# Redesigning a minibinder against 6-carboxy-5,6,7,8-tetrahydropterin synthase

The surface this binder covers on 6-carboxy-5,6,7,8-tetrahydropterin synthase is a mixture of strands, loops and short stretches of helix, with aromatic and aliphatic side chains interspersed among polar groups. The binder, a helical protein of 76 residues, meets it mainly through its second and third helices and the loops beside them.

Target sequence: MHSVTKTIDFCYGHRLLNYEGQCKYLHGHNGKLEIDVESKSLDDKGMVIDFTVIKETVKTWIDSKMDHRMILSREDPLISVLEEAGQPIYVMEENPTAENIAKLVFNQVKSKGIDVKEIRLWETPTSYASYSEMS

Starting binder: GHSSRSERREREADRLEKVALRYFGDNPPLYKIVEESFSDPDVSIESLESFLKFLMEANGIDPDRAERILEEALNQ

Modelled complex:
């Protein structure tokens, strides 16, 4: 089994609805995504997948949709306030926990034809959440 | 002299709030949201700093410059 990991950095703000701790307030992260791809065999160039394919596919989506944006649940009443304040936002269906953001990225990467094994999202240098699907 | 952790946190929060007022005071809806985080003493200085850094960058301030501004505020 061969594997490769590509990292993509982005920054985002968010908050969690229905939460009693500090995360109920808007706060920011320098996020690091790790995109893990595996294969039992290598291609004609000896690669699992070219890192540039991952970069061009995933970073383009991240830069256009999530980077430097407030990531908010669809149910968050701050959406209209932040729009009035001229702040860029990304709306997602679920509470924007690191777990749910990792799952969202996983599904997006898969939808673009990359056979991703796992997405890890580091919200801090010492903690990450991950999403993978059983094969 | 020495200060308690609560007094140090309050001074650091005041310094960060001055930065927030300087850069976001002319955007009342946004500043009101920022101010809510500063009013809760349970919100860490790291969280306030990371939020301000994010906001500054999202509003066009260079990431290295934003980091320097916030570091200078906290070191006063």
């Amino acid at each position: 089994m061969h594997s490769v990991t590509k990292t993509i950095d982005f920054c985002y703000g968010h908050r969690l609805l229905n939460y009693e701790g500090q995360c109920k307030y808007l706060h920011g992260h320098n996020g690091k995504l790790e995109i893990d791809v595996e294969s039992k065999s290598l291609d004609d160039k000896g690669m699992v997948i070219d890192f540039t394919v991952i970069k061009e596919t995933v970073k383009t989506w991240i830069d256009s949709k999530m980077d430097h944006r407030m990531i908010l649940s669809r149910e968050d009443p701050l959406i209209s306030v932040l729009e009035e304040a001229g702040q860029p936002i990304y709306v997602m269906e679920e509470n924007p926990t690191a777990e749910n953001i990792a799952k969202l990225v996983f599904n997006q990467v898969k939808s673009k034809g990359i056979d991703v094994k796992e997405i890890r999202l580091w919200e801090t240098p010492t903690s990450y959440a991950s999403y993978s699907e059983m094969s | 002299g020495h200060s308690s952790r609560s007094e140090r946190r309050e001074r650091e929060a005041d310094r960060l709030e001055k930065v927030a007022l300087r850069y976001f005071g002319d955007n009342p809806p946004l500043y009101k949201i920022v101010e809510e985080s500063f009013s809760d003493p349970d919100v860490s200085i790291e969280s306030l700093e990371s939020f301000l850094k994010f906001l500054m960058e999202a509003n066009g301030i260079d990431p290295d410059r934003a980091e320097r501004i916030l570091e200078e505020a906290l070191n006063q």

Every structure and every effect on binding described here is computed, not measured. Each variant carries replacements in the binder and is compared with the incumbent, the best design up to that point.

## Asn27 to Leu

Scored against the target, Asn27 to Leu gives a large predicted loss in affinity. The loop asparagine hydrogen-bonds to the backbone of target Ala85, and the variant finds no reliable placement. Leucine is similar in size but cannot make that bond, which suggests the amide matters.

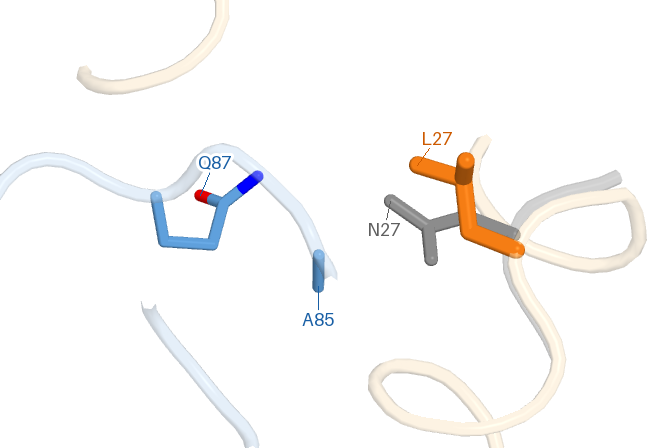
Asn27 to Leu beside target Ala85 and Gln87, with the old side chain gray, the new one orange and target residues blue. Only one of the repeated predictions is pictured each time, with dashes for its possible hydrogen bonds; the text follows the consensus of the predictions, so the two can differ.

## Leu30 to Phe, Glu36 to Asp, Leu55 to Glu

With these three replacements, the binder's hold is predicted to loosen greatly. Originally Leu30 rests against target Gln87, Glu36 grazes target Tyr25, and Leu55 lies against target Met70. The variant has no convincing binding mode. A carboxylate beside methionine is a plausible liability, but the effects cannot be separated.

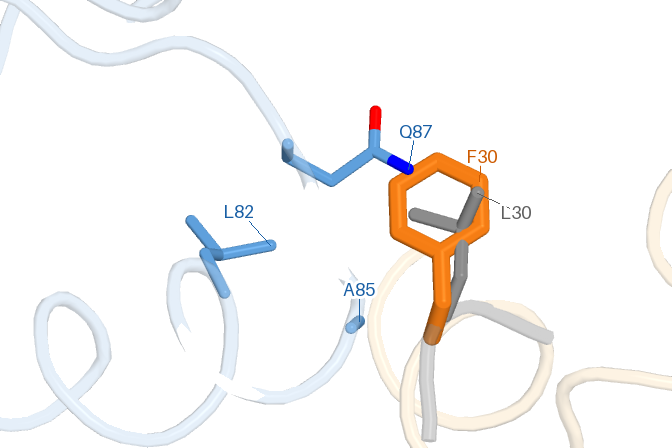
Leu30 to Phe near target Leu82, Ala85 and Gln87.

## Leu30 to Asp

The Leu30 to Asp variant is one to drop, with far weaker predicted binding. Where leucine leaned on target Gln87, the model no longer settles on a complex. Aspartate is shorter and charged, and probably costly to strip of water here.

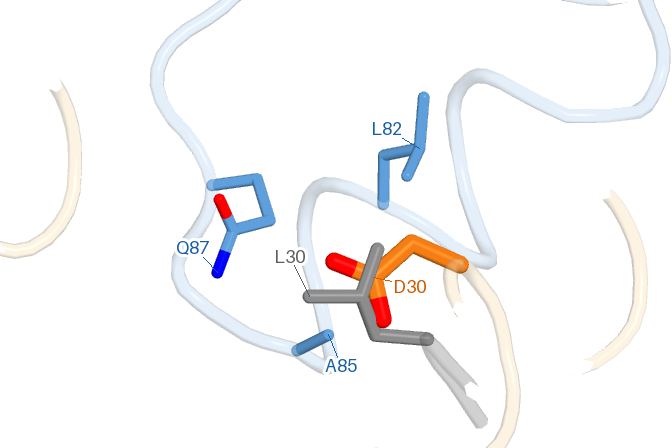
Leu30 to Asp near target Leu82, Ala85 and Gln87.

## Phe51 to Leu, Asn59 to Ser

This pair makes a far worse predicted binder than the incumbent. Phe51 spans target Leu26, His27 and Met70, whereas leucine reaches only Leu26, and Ser59 gives up the hydrogen bond to target Gln87. Binder Leu30, Ile33 and Leu55 also lose contacts, against a new bond from binder Ser47 to target Gln22. Shortening both side chains appears to unsettle the wider interface.

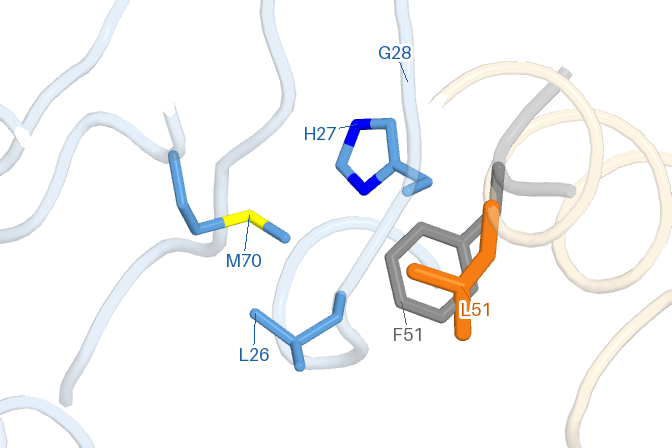
Phe51 to Leu among target Leu26, His27, Gly28 and Met70.

## Ser50 to Ala, Ala58 to Met

Together these replacements produce a computed loss in affinity. Alanine lacks the hydroxyl that bonded Ser50 to the backbone of target Gly28. Met58 extends beyond target His68 to Arg69, Met70, Gln87 and Pro88, but binder Leu55 loses target Met70. Either the missing bond or crowding could outweigh the added surface.

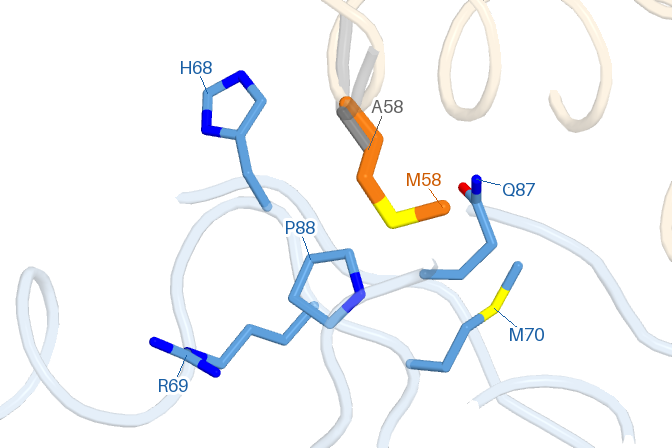
Ala58 to Met with target His68, Arg69, Met70, Gln87 and Pro88.

## Leu55 to Met

Provided Leu55 becomes Met, the hold is expected to loosen. Both side chains touch target Met70, but binder Ala58 now parts from target His68. Branched leucine may seat this end of the helix better than flexible methionine does.

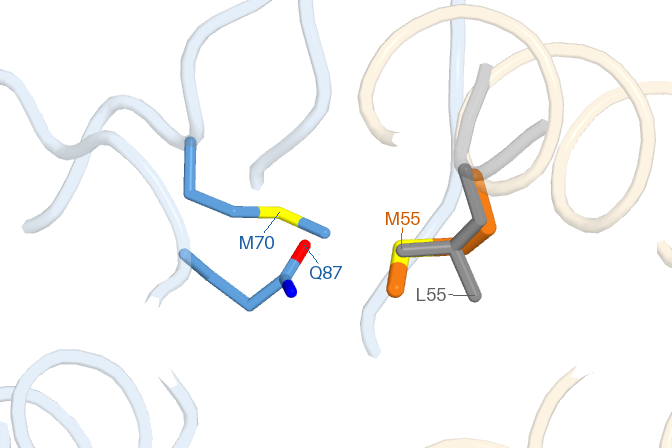
Leu55 to Met near target Met70 and Gln87.

## Asp42 to Glu, Glu57 to Gln

This variant is a keeper, predicted to bind better, and becomes the incumbent. Position 42 retains its backbone hydrogen bond to target Gln22, while position 57 trades a bond to target His68 for contact with target Cys11. Binder Ser47 gains a bond to target Gln22, though binder Ile33 and Ala58 lose target Leu26 and His68, respectively. These exchanges do not clearly explain the gain.

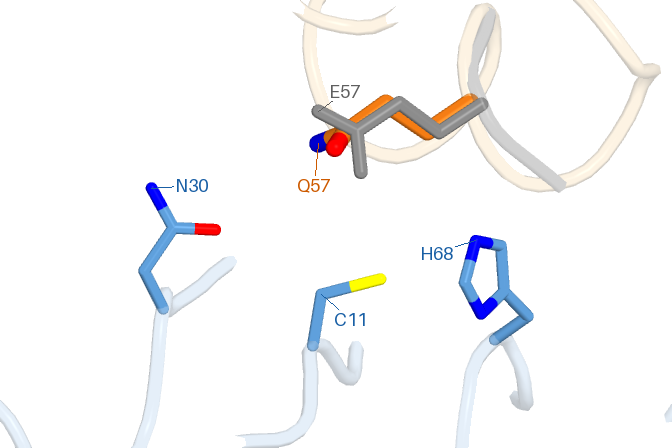
Glu57 to Gln among target Cys11, Asn30 and His68.

## Leu30 to Phe

On its own, Leu30 to Phe makes a worse predicted binder than the incumbent. The ring adds target Leu82 and Ala85 to the existing Gln87 contact, but binder Pro29 comes away from target Glu84 and Ala85. The extra bulk seems to displace its neighbor.

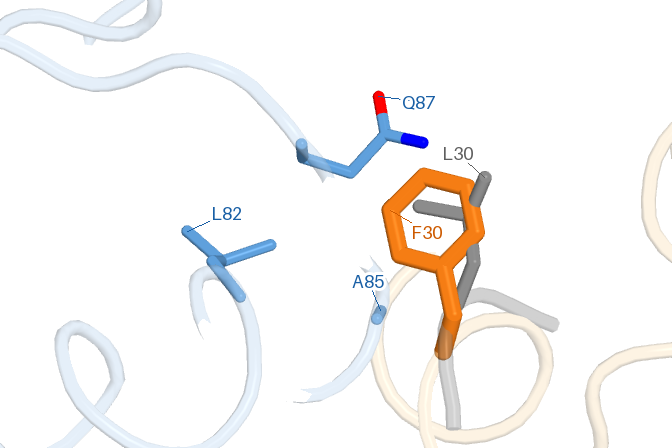
Leu30 to Phe against target Leu82, Ala85 and Gln87.

## Ser47 to Glu

Against the target, Ser47 to Glu shows a modelled loss in affinity. Serine's hydrogen bond to target Gln22 disappears, and glutamate finds no lasting partner. Binder Ser44 also loses its bonds to that glutamine, and binder Ser50 its close fit against target Gly28. An unpaired charge probably disturbs this polar cluster.

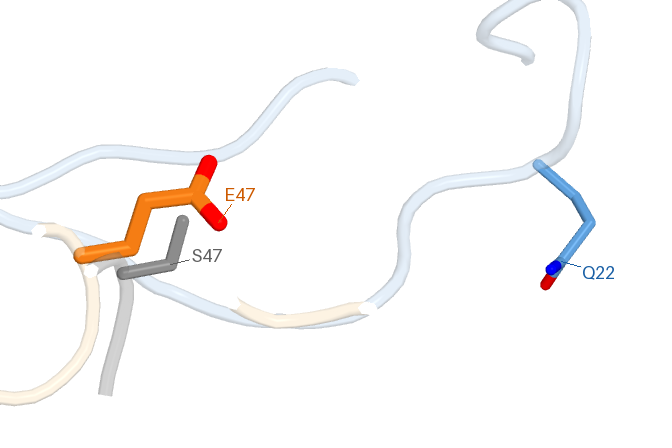
Ser47 to Glu beside target Gln22.

## Ser37 to Gln

With Ser37 changed to Gln, the hold is predicted to tighten, and the replacement is carried forward. Serine made no steady contact, whereas glutamine lies along target Tyr25 and Leu26 and hydrogen-bonds to the Leu26 backbone. Its added reach and amide apparently more than repay the loss of contact between binder Phe51 and target Met70.

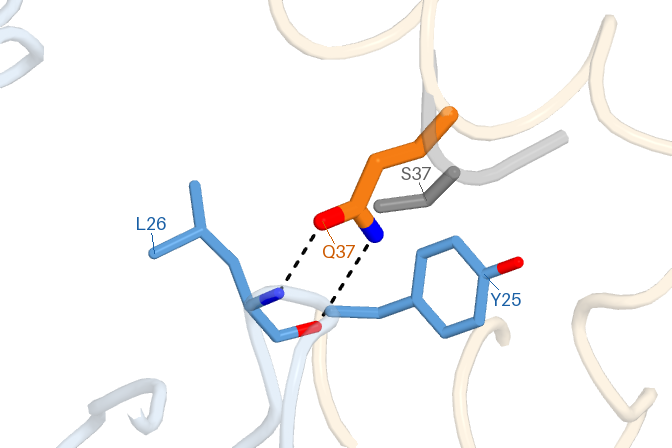
Ser37 to Gln beside target Tyr25 and Leu26.

## Pro29 to Ile, Ser47 to Ile, Pro63 to Arg

This variant is a keeper, with stronger computed binding, and takes over as incumbent. Ile29 touches target Glu84 and Ala85, as proline did. Ile47 exchanges a hydrogen bond for a broader fit across target Gln22, Tyr25 and His27, although binder Ser44 loses some contact with that glutamine. Arg63 newly reaches target Asn30. Isoleucine should suit the aromatic rings, but no one replacement can take the credit.

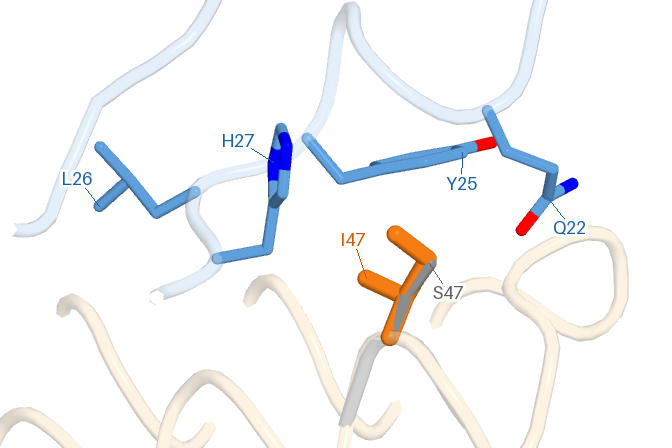
Ser47 to Ile among target Gln22, Tyr25, Leu26 and His27.

## Asp40 to Ser

Asp40 to Ser is predicted to bind about as well as the incumbent, which stays. Serine still touches target Tyr25 but loses aspartate's hydrogen bond to it. That bond may be worth little more than the bonds to water it replaces.

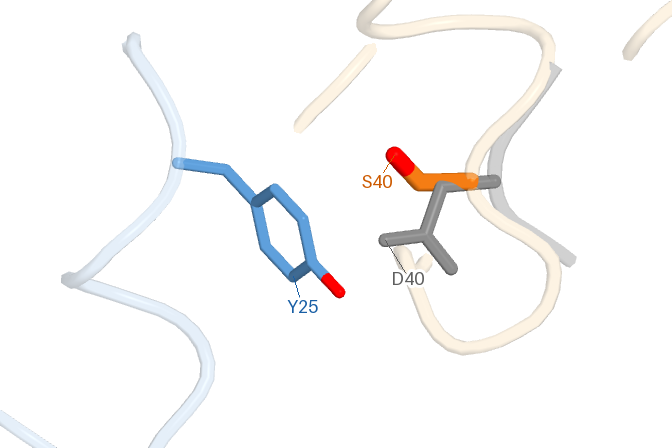
Asp40 to Ser beside target Tyr25.

## Asp14 to Ala, Ile29 to Pro, Asp62 to Ser

These replacements bring essentially no change in computed affinity and are not adopted. Positions 14 and 62 have no steady target contact either way, and the restored proline keeps target Ala85 while losing Glu84. This hints that Ile29 contributed little to the earlier gain.

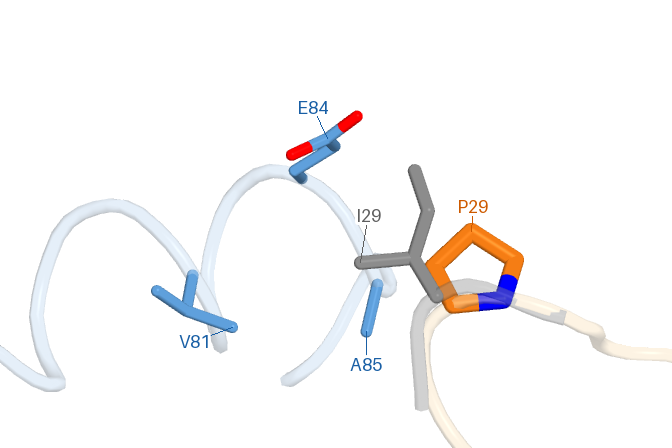
Ile29 to Pro near target Val81, Glu84 and Ala85.

## Ser50 to Asn

With Ser50 changed to Asn, the predicted hold stays about the same, so serine remains. The side-chain bond to target Gly28 gives way to one between backbones, while binder Phe51 picks up target His27 and binder Phe54 picks up Gly28. The rearrangement seems an even trade.

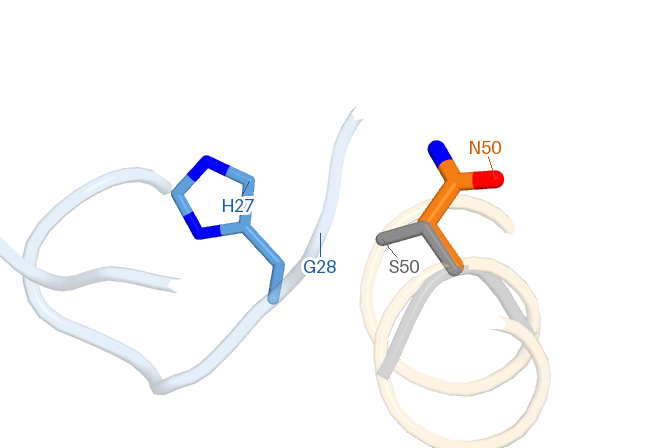
Ser50 to Asn beside target His27 and Gly28.

## Asp40 to Phe, Glu42 to Arg, Phe54 to Asp

This variant is one to drop, predicted to bind far worse. In the incumbent, Asp40 bonds to target Tyr25, the Glu42 backbone bonds to target Gln22, and Phe54 nestles among target Cys11, Tyr12, Gly13, His68, Arg69 and Met70. No dependable complex emerges afterward. Exchanging that enclosed ring for a small charged group is the likeliest cause, though it is not isolated.

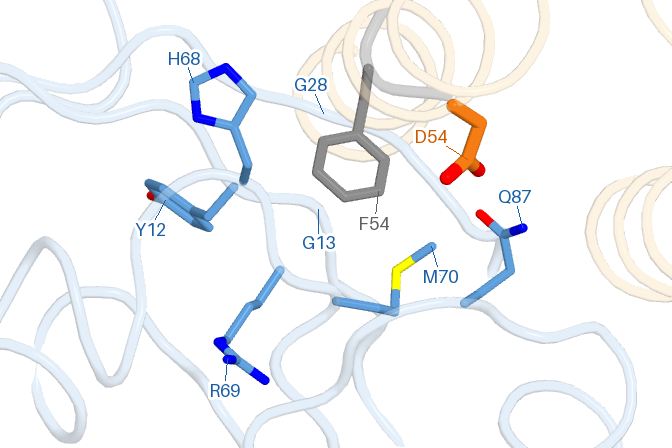
Phe54 to Asp, overlaid on the incumbent's pose, with target Tyr12, Gly13, Gly28, His68, Arg69, Met70 and Gln87.

## Ile33 to Ser, Glu42 to Gln

This pair makes a far worse predicted binder than the incumbent, and its placement is uncertain. Ile33 had covered target Val81 and Leu82, which a small polar serine would do poorly. Position 42 bonded to target Gln22 through its backbone, so suspicion falls mainly on Ser33.

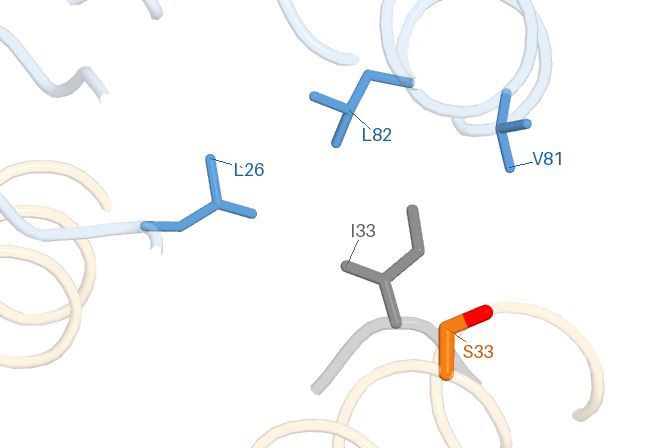
Ile33 to Ser, overlaid on the incumbent's pose, with target Leu26, Val81 and Leu82.

## Leu30 to Val, Gln37 to Glu, Ile47 to Ala

Scored against the target, this combination gives a large predicted loss in affinity, with no trustworthy docked arrangement. Val30 and Ala47 shorten side chains that touched target Gln87 and the patch around target Tyr25, respectively. Glu37 lacks the amide donor that presumably bonded to the backbone of target Leu26. Any of them could contribute.

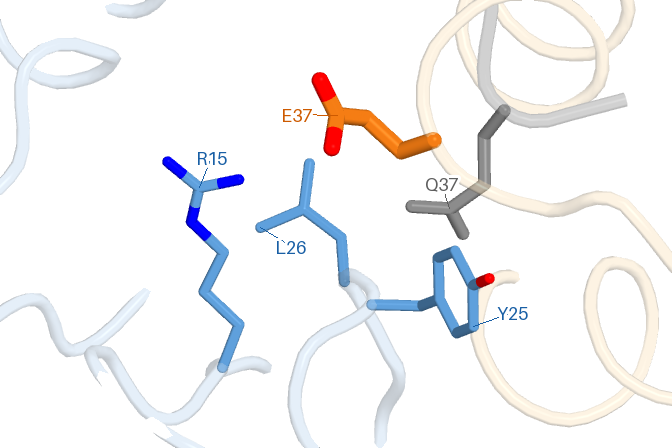
Gln37 to Glu, overlaid on the incumbent's pose, with target Arg15, Tyr25 and Leu26.

## Ile33 to Leu, Val43 to Ala

With both replacements present, the hold is expected to stay much the same, and the incumbent stands. Leu33 keeps target Leu82 and exchanges Val81 for Leu26 and Leu78. Ala43 still touches target Tyr25, and binder Phe54 gains target Gly28. Either branched hydrophobe appears adequate at position 33.

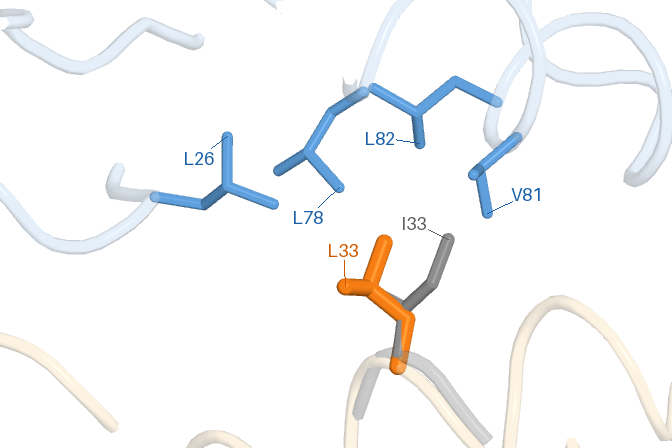
Ile33 to Leu among target Leu26, Leu78, Val81 and Leu82.

## What the target wants

The best design carries Pro29 to Ile, Ser37 to Gln, Asp42 to Glu, Ser47 to Ile, Glu57 to Gln and Pro63 to Arg. It is predicted to bind far better than the starting binder, with a confidently modelled interface.

Final binder: GHSSRSERREREADRLEKVALRYFGDNPILYKIVEEQFSDPEVSIEILESFLKFLMQANGIDRDRAERILEEALNQ

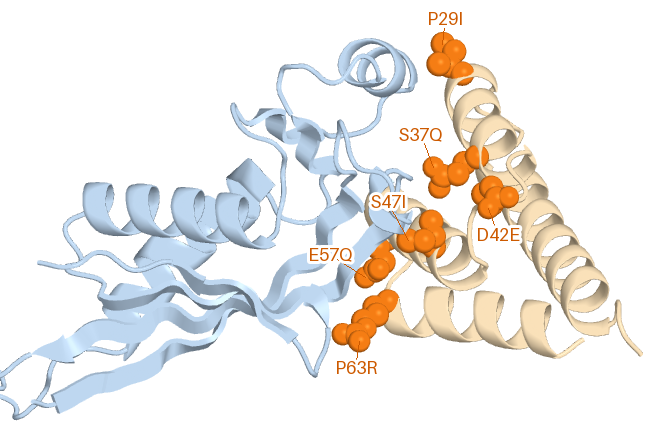
The final complex, with the target pale blue, the binder pale orange and side chains that differ from the start as orange spheres.

The predictions favor well-fitted hydrophobic side chains on the binder's two interface helices. Single replacements support Leu30 against target Gln87 and Leu55 near target Met70. Combined replacements suggest keeping Phe54 in the pocket between target Tyr12 and Met70, Phe51 against target Leu26, Ile or Leu at 33 near target Leu82, and Ile47 beside target Tyr25 and His27.

They also favor amides that reach the target's backbone: binder Asn27 to Ala85, and binder Gln37 to Leu26. With less certainty, they support binder Asn59 bonding to target Gln87 and a small polar residue at 50 beside target Gly28. Binder positions 29, 40 and 43 look more forgiving.

The changes to avoid are acidic side chains at binder positions 30 and 47, and probably 37, 54 and 55, along with shrinking the hydrophobic anchors or adding bulk that displaces a neighbor's contacts.